The target was the small ribosomal subunit protein uS9 from Candida albicans.

Target sequence: MSTQSVQTFGKKKTATAVAHVKAGKGLIKINGSPITLVQPEILRFKVYEPLTLVGLDKFQGIDIRVKVTGGGHVSQVYAIRQAIAKGLVAYHQKYVDEASKNELKKIFASYDKTLLVADSRRMEPKKFGGRGARARFQKSYR

Starting minibinder, 66 residues: ESEEELKRRMIVMARRYLEFLQKGDGNPVVVEEAKTMLRENLRYLGDDPKALEIAAEFEEWLRENQ

This is the structural model for those sequences.
Amino acid sequence: MSTQSVQTFGKKKTATAVAHVKAGKGLIKINGSPITLVQPEILRFKVYEPLTLVGLDKFQGIDIRVKVTGGGHVSQVYAIRQAIAKGLVAYHQKYVDEASKNELKKIFASYDKTLLVADSRRMEPKKFGGRGARARFQKSYR
Amino acid sequence: ESEEELKRRMIVMARRYLEFLQKGDGNPVVVEEAKTMLRENLRYLGDDPKALEIAAEFEEWLRENQ
Repeated sequence: MSTQSVQTFGKKKTATAVAHVKAGKGLIKINGSPITLVQPEILRFKVYEPLTLVGLDKFQGIDIRVKVTGGGHVSQVYAIRQAIAKGLVAYHQKYVDEASKNELKKIFASYDKTLLVADSRRMEPKKFGGRGARARFQKSYR
Repeated sequence: ESEEELKRRMIVMARRYLEFLQKGDGNPVVVEEAKTMLRENLRYLGDDPKALEIAAEFEEWLRENQ
């Protein structure tokens, strides 16, 4: 296939999402299903946030497919959201131009920095978590 | 996020869906997705004053586009 596409990853806790972003007609699927099946309902709109921020008019030329595994429903929403946001940035860098990519990153960061960057509570896992000893006496690394 | 903050973001998103619809240049796939998401946000927000304002504008758009 000669379709131009990018593949990106999002993570939240143990949830991992892989987004495939390519030229298209505004189709979005999560694990083969429409967004309307994403749970919980109160967070469903968050999957759509990156699309609205880039502009629904610009999304009309793009198809997005996401596969998400692991974690619970809430974590999956945030993983999907991050994968899509990263995918839109990568797609613009590779197939549009550097200026549009930079503007998009600016918009995402000003709206919610967790769109492109993991939650700060998970930013720095313990460096030597596998040292064999429990970390009870280690200093807190916030 | 608190539920109050989620509701505030839902209102922001609902306005953006409506603005896209009001522009009138959307393809059928994205138009239907935007309508669906707008309805879902408004249903969840219930009688929030800002949501009622958006709902009235959406109803006007629906009359003009059906």

Two binder helices and their connecting loop lay against a largely helical site. The target offered a nonpolar stretch formed by I42, F45, Y48, T52 and L56, with charged E41 and R44 at one end and Q60 and the K25–L27 loop at the other. All structures and binding effects described here were predicted, not measured. Each trial edited the baseline, the best binder up to that point.

## Trial 1

L6M/Y17L came out about level in the prediction and was not kept. In helix 1, M6 retained target I42 but lost L43 and F45, while L17 exchanged target Y48 for L56 and stayed against T52.

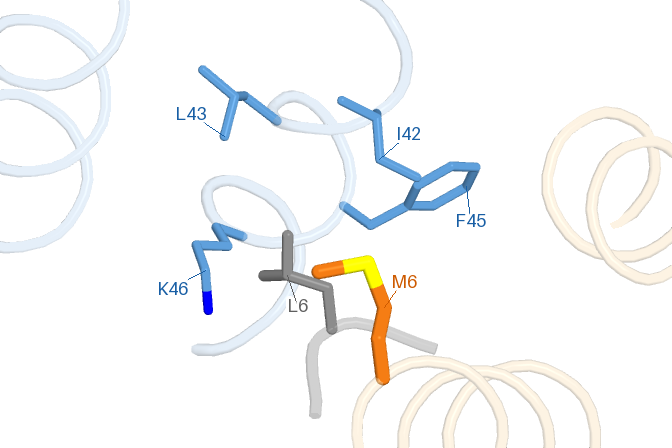
L6M near target I42, L43 and F45, with the old side chain gray, the new one orange and target residues blue. The close-ups each come from a single predicted structure, whose polar contacts are dashed; a bond that most other predictions lack is treated as absent in the text.

## Trial 2

Y17L/V29E/V30T/E33L was computed to be favorable and became the baseline. L17 lost target Y48. In helix 2, E29 settled against target L27, and T30 traded target G26 and F59 for L56. L33 only grazed the target, but removing a charge near its nonpolar I28, I35 and L51 may have helped. No edit was isolated.

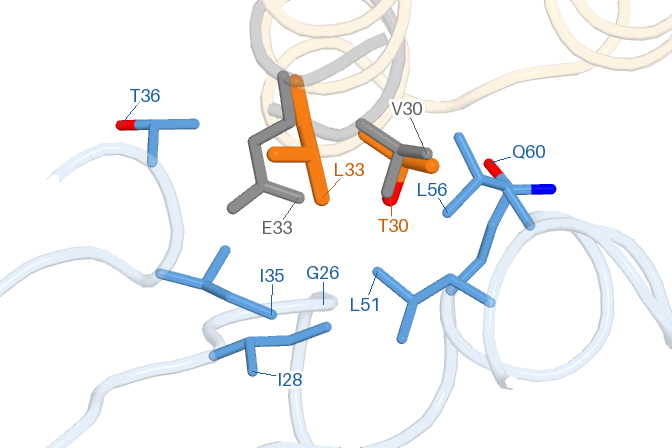
V30T/E33L with target I28, I35, L51, L56 and Q60.

## Trial 3

R9H/N27Q/N41I came out slightly ahead in the prediction and was carried forward. H9 replaced a salt bridge to target E49 with a hydrogen bond to Y111, also removing a like charge near K46. In the loop, Q27 lost asparagine's hydrogen bonds to the target backbone, while I41 stayed against target F45.

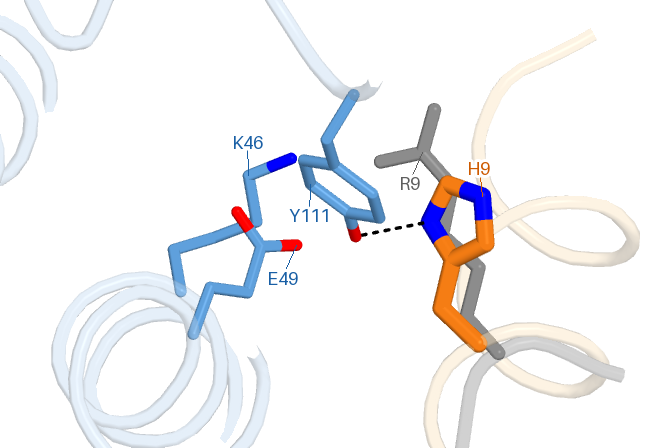
R9H with target K46, E49 and Y111.

## Trial 4

E29F/I41H left predicted affinity about the same, so the baseline stood. F29 met the same target loop residues as glutamate, G26 and L27. H41 added target Y48 to F45, without a net benefit in this pairing.

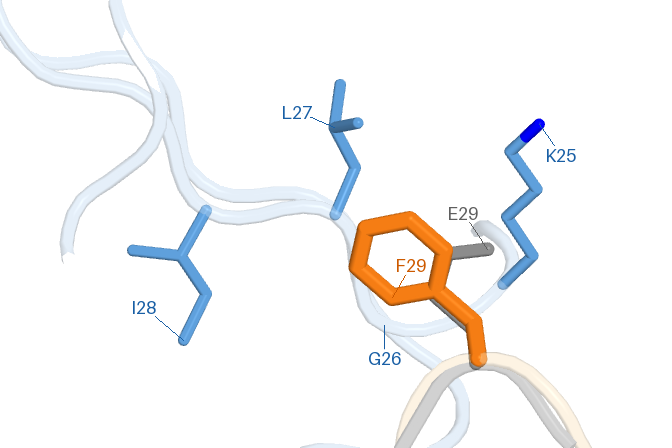
E29F beside target K25 through I28.

## Trial 5

G26S/M37H was computed to be strongly unfavorable and was dropped. Loop position 26 remained marginal to target Q60. In helix 2, M37 had rested against target Y48 and L51, whereas H37 met F45, Y48 and T52. A rigid, polar ring probably suited this nonpolar patch poorly, though losing glycine could also have strained the loop.

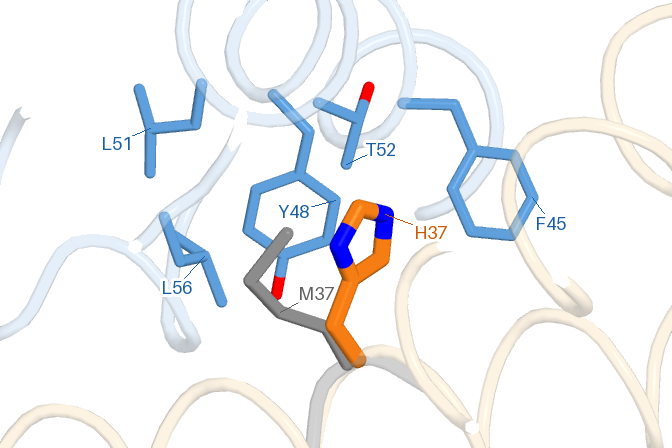
M37H among target F45, Y48, L51 and T52.

## Trial 6

H9K/L33E was expected to reduce affinity and was not kept. K9 touched target Y111 without histidine's hydrogen bond. E33 lost leucine's faint contacts with target I35, L51 and L56, and binder M37 lost target L51, suggesting that the charge disturbed nearby packing.

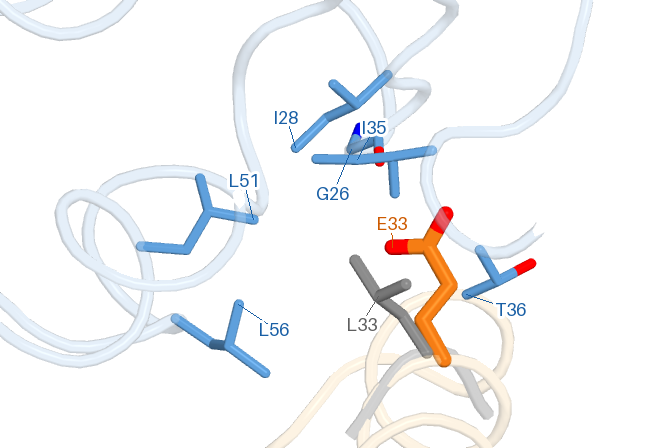
L33E near target I28, I35, L51 and L56.

## Trial 7

M10A/L33Q also came out behind in the prediction. The smaller A10 still reached target F45. Q33 made only glancing contacts, and binder M37 again lost target L51. Polarity at position 33, even without charge, may have been costly, but its effect could not be separated from that of M10A.

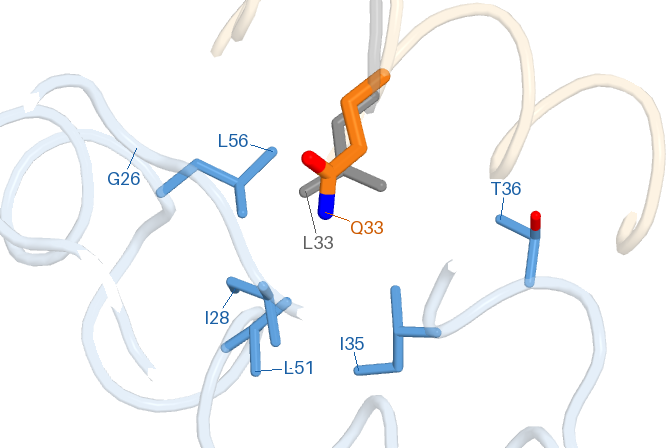
L33Q near target G26, I28, I35 and L51.

## Trial 8

L6M/I41H was expected to enhance affinity and became the baseline. M6 reached target F45 as well as I42. H41 lay against target F45 and Y48, both of which binder E40 now also touched. Fuller coverage of these aromatic rings plausibly helped, although each edit had earlier appeared in a neutral combination.

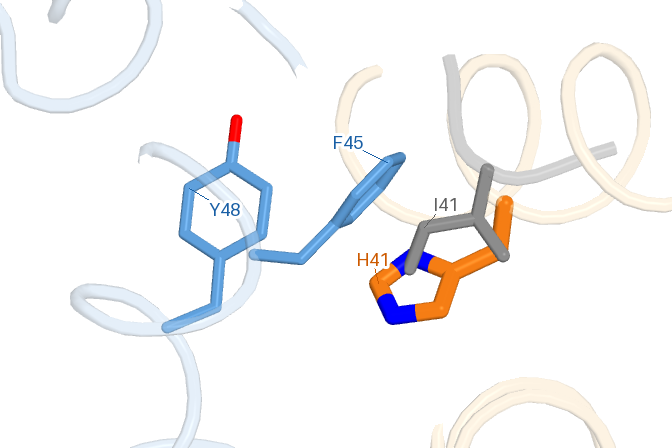
I41H with target F45 and Y48.

## Trial 9

H9R/L17Q/E29I was computed to be neutral and was set aside. R9 gained a salt bridge to target E49 but approached the positive K46. Q17 lost target L56, and I29 exchanged target G26 for K25. Gains and losses may have cancelled.

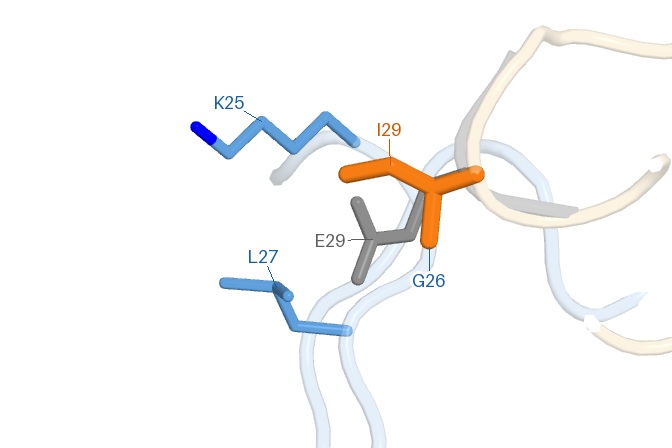
E29I beside target K25, G26 and L27.

## Trial 10

With H9M/R16Y/F20Y, the prediction hardly moved and the baseline stood. M9 lost the hydrogen bond to target Y111. Y16 bonded to the target backbone at L56 instead of T52 and L53, and Y20 added a hydrogen bond to target Q60. The new polar contacts perhaps compensated for the old.

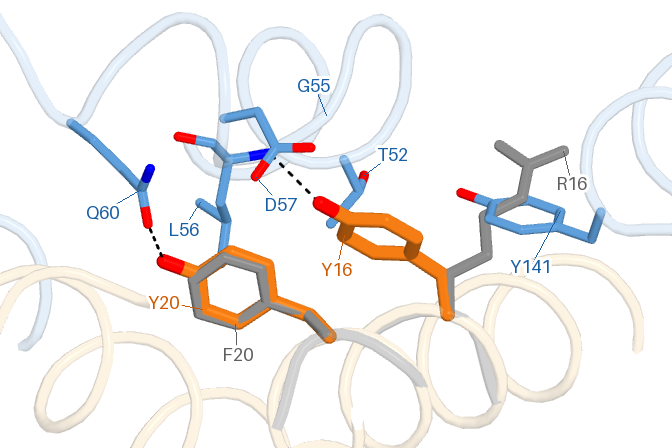
R16Y/F20Y near target T52, L56 and Q60, with the old binder laid onto the new pose.

## Trial 11

M10A/R16K fell far behind in the prediction. A10 retained target F45, but K16 scarcely reached target T52 and lost arginine's hydrogen bonds to the T52 and L53 backbone. Positive charge alone apparently could not replace the guanidinium group's bonding, though the smaller side chain at position 10 may have shared the cost.

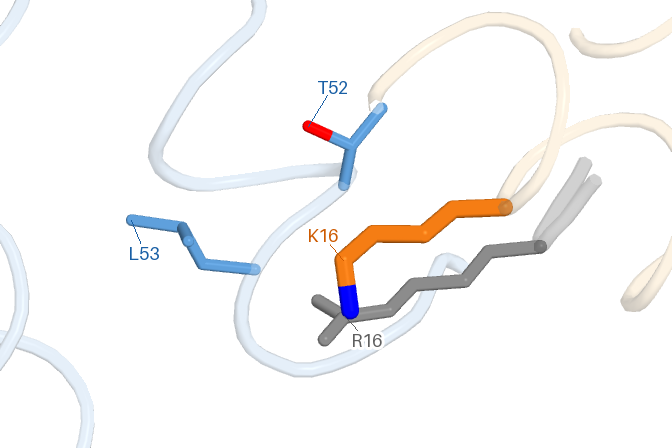
R16K with target T52 and L53.

## Trial 12

F20M/L33W was expected to reduce affinity sharply. M20 kept target L56 but shifted from D57 and Q60 toward T52 and G55. W33 gained firmer contact with target L56 and F59, while binder L17, Q27 and E29 lost contacts nearby. The bulky indole may have displaced its neighbors, or the phenyl ring may have been missed.

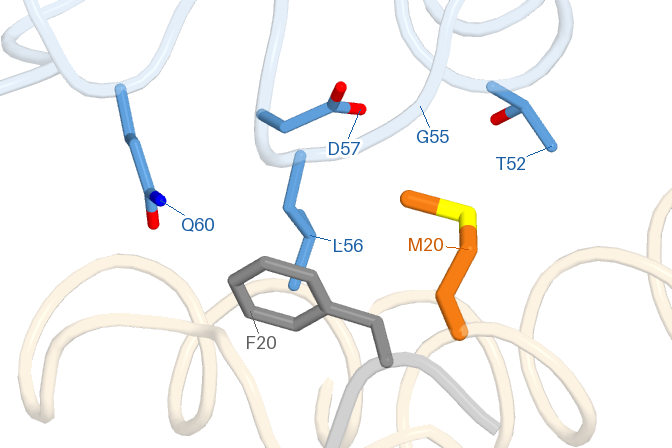
F20M among target T52, G55, L56, D57 and Q60.

## Trial 13

M13P/E40M came out about even in the prediction and was not adopted. P13 kept target T52 but lost L53. M40 gave up the salt bridge to target R44 and the hydrogen bond to Y48, lying along E41, R44 and F45. The contacts did not explain why these losses, and a proline within helix 1, were tolerated.

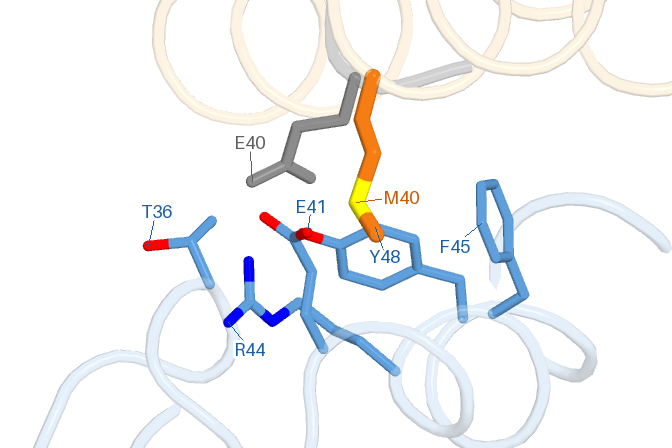
E40M near target E41, R44, F45 and Y48.

## Trial 14

Q27N/T30V made no appreciable computed difference, leaving the baseline in place. N27 regained hydrogen bonds to the target backbone at K25 and Q60. V30, similar in shape to threonine, kept target L56 and Q60.

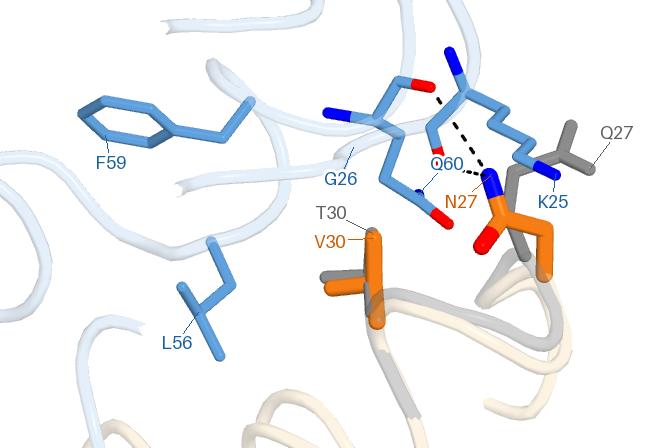
Q27N/T30V with target K25, L56 and Q60.

## Trial 15

L17A/T30A was computed to be unfavorable. A17 no longer reached target T52 or L56, and A30 kept only target Q60. Both truncations withdrew contact from target L56, a likely source of the penalty.

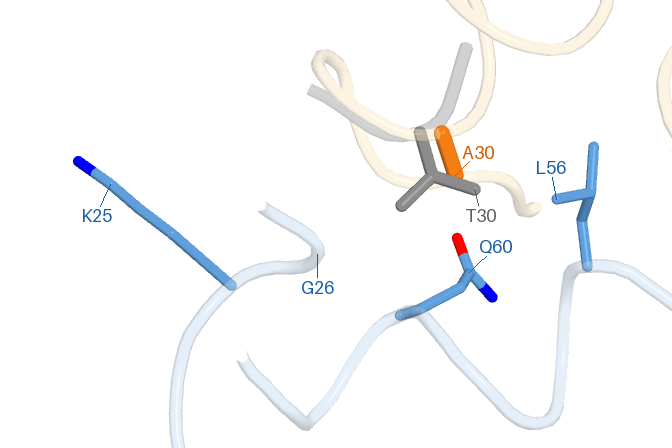
T30A with target L56 and Q60.

## Trial 16

H9R/I11V edged slightly ahead in the prediction and became the baseline. R9 preserved the hydrogen bond and packing with target Y111, despite the like charge of target K46. Neither residue at binder position 11 made steady target contact. The contacts offered no clear reason for the gain.

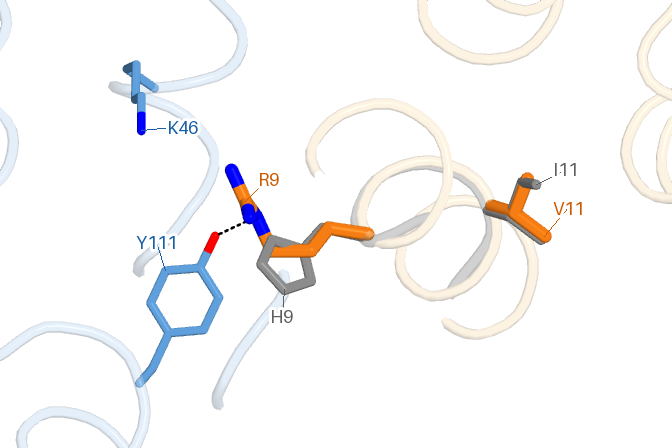
H9R/I11V with target K46 and Y111.

## Trial 17

R16I/F20Q/T30V was expected to reduce affinity and was dropped. I16 touched target T52 but could not make arginine's hydrogen bonds to the backbone. Q20 bonded to the backbone of target L56 while losing D57 and Q60. V30 exchanged target L56 for F59, and binder L17 also lost L56. Thinner nonpolar cover there may have added to the cost.

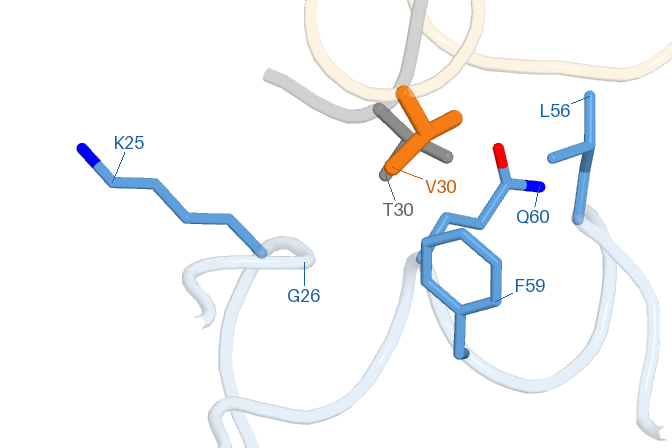
T30V near target L56, F59 and Q60.

## Trial 18

R16I/F20Q/Q27N/T30V was computed to be on a par with the baseline, which was retained. I16 again lacked arginine's hydrogen bonds, but N27 bonded to the backbone of target K25, Q20 bonded to that of target T52, and V30 kept target L56. Only Q27N distinguished this from trial 17, so asparagine appeared to compensate in this setting, despite no evident benefit in trial 14.

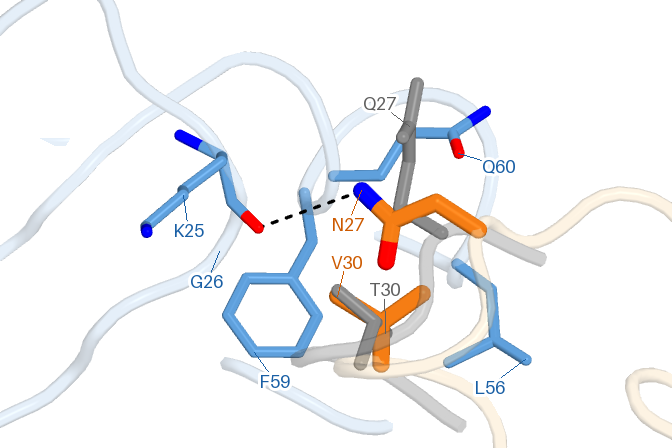
Q27N/T30V near target K25, L56, F59 and Q60.

## The resulting design

The best design came from trial 16: ESEEEMKRRMVVMARRLLEFLQKGDGQPETVELAKTMLREHLRYLGDDPKALEIAAEFEEWLRENQ

It carried L6M/I11V/Y17L/N27Q/V29E/V30T/E33L/N41H, with position 9 restored to arginine. It came out far ahead of the start in the prediction, and its interface was modelled with confidence.

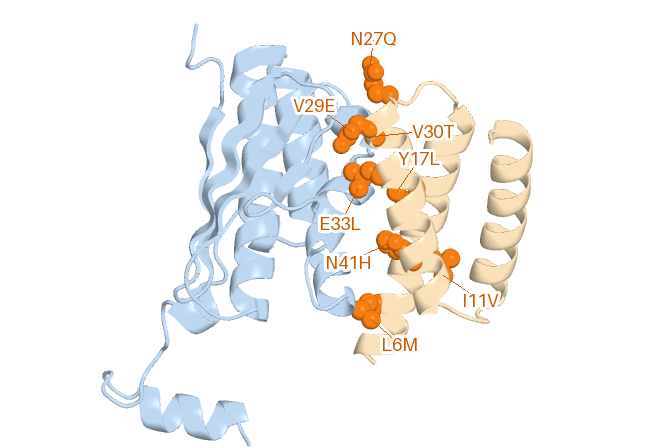
The final complex, with the target pale blue, the binder pale orange and side chains that differ from the start as orange spheres.

## What the target favored

The predictions favored nonpolar coverage along the site: binder M6 on target I42, M10 on F45, L17 and F20 around L56, and a flexible M37 against Y48, L51 and L56. Histidine at binder position 41 suited target F45 and Y48, and threonine or valine served at position 30. Leucine was the best-supported choice at position 33, despite its light contacts.

Among polar contacts, the predictions favored a side chain at binder position 16 able to hydrogen bond to the target backbone, and arginine or histidine at position 9 facing target Y111. Binder E40 and R43 paired with target R44 and E41, although the E40 bridge appeared dispensable. Binder position 29 tolerated varied side chains.

The changes to avoid, all inferred from combined edits, were alanine at binder position 10 or at 17 and 30 together, lysine at 16, glutamate or glutamine at 33, and the pairs G26S/M37H and F20M/L33W.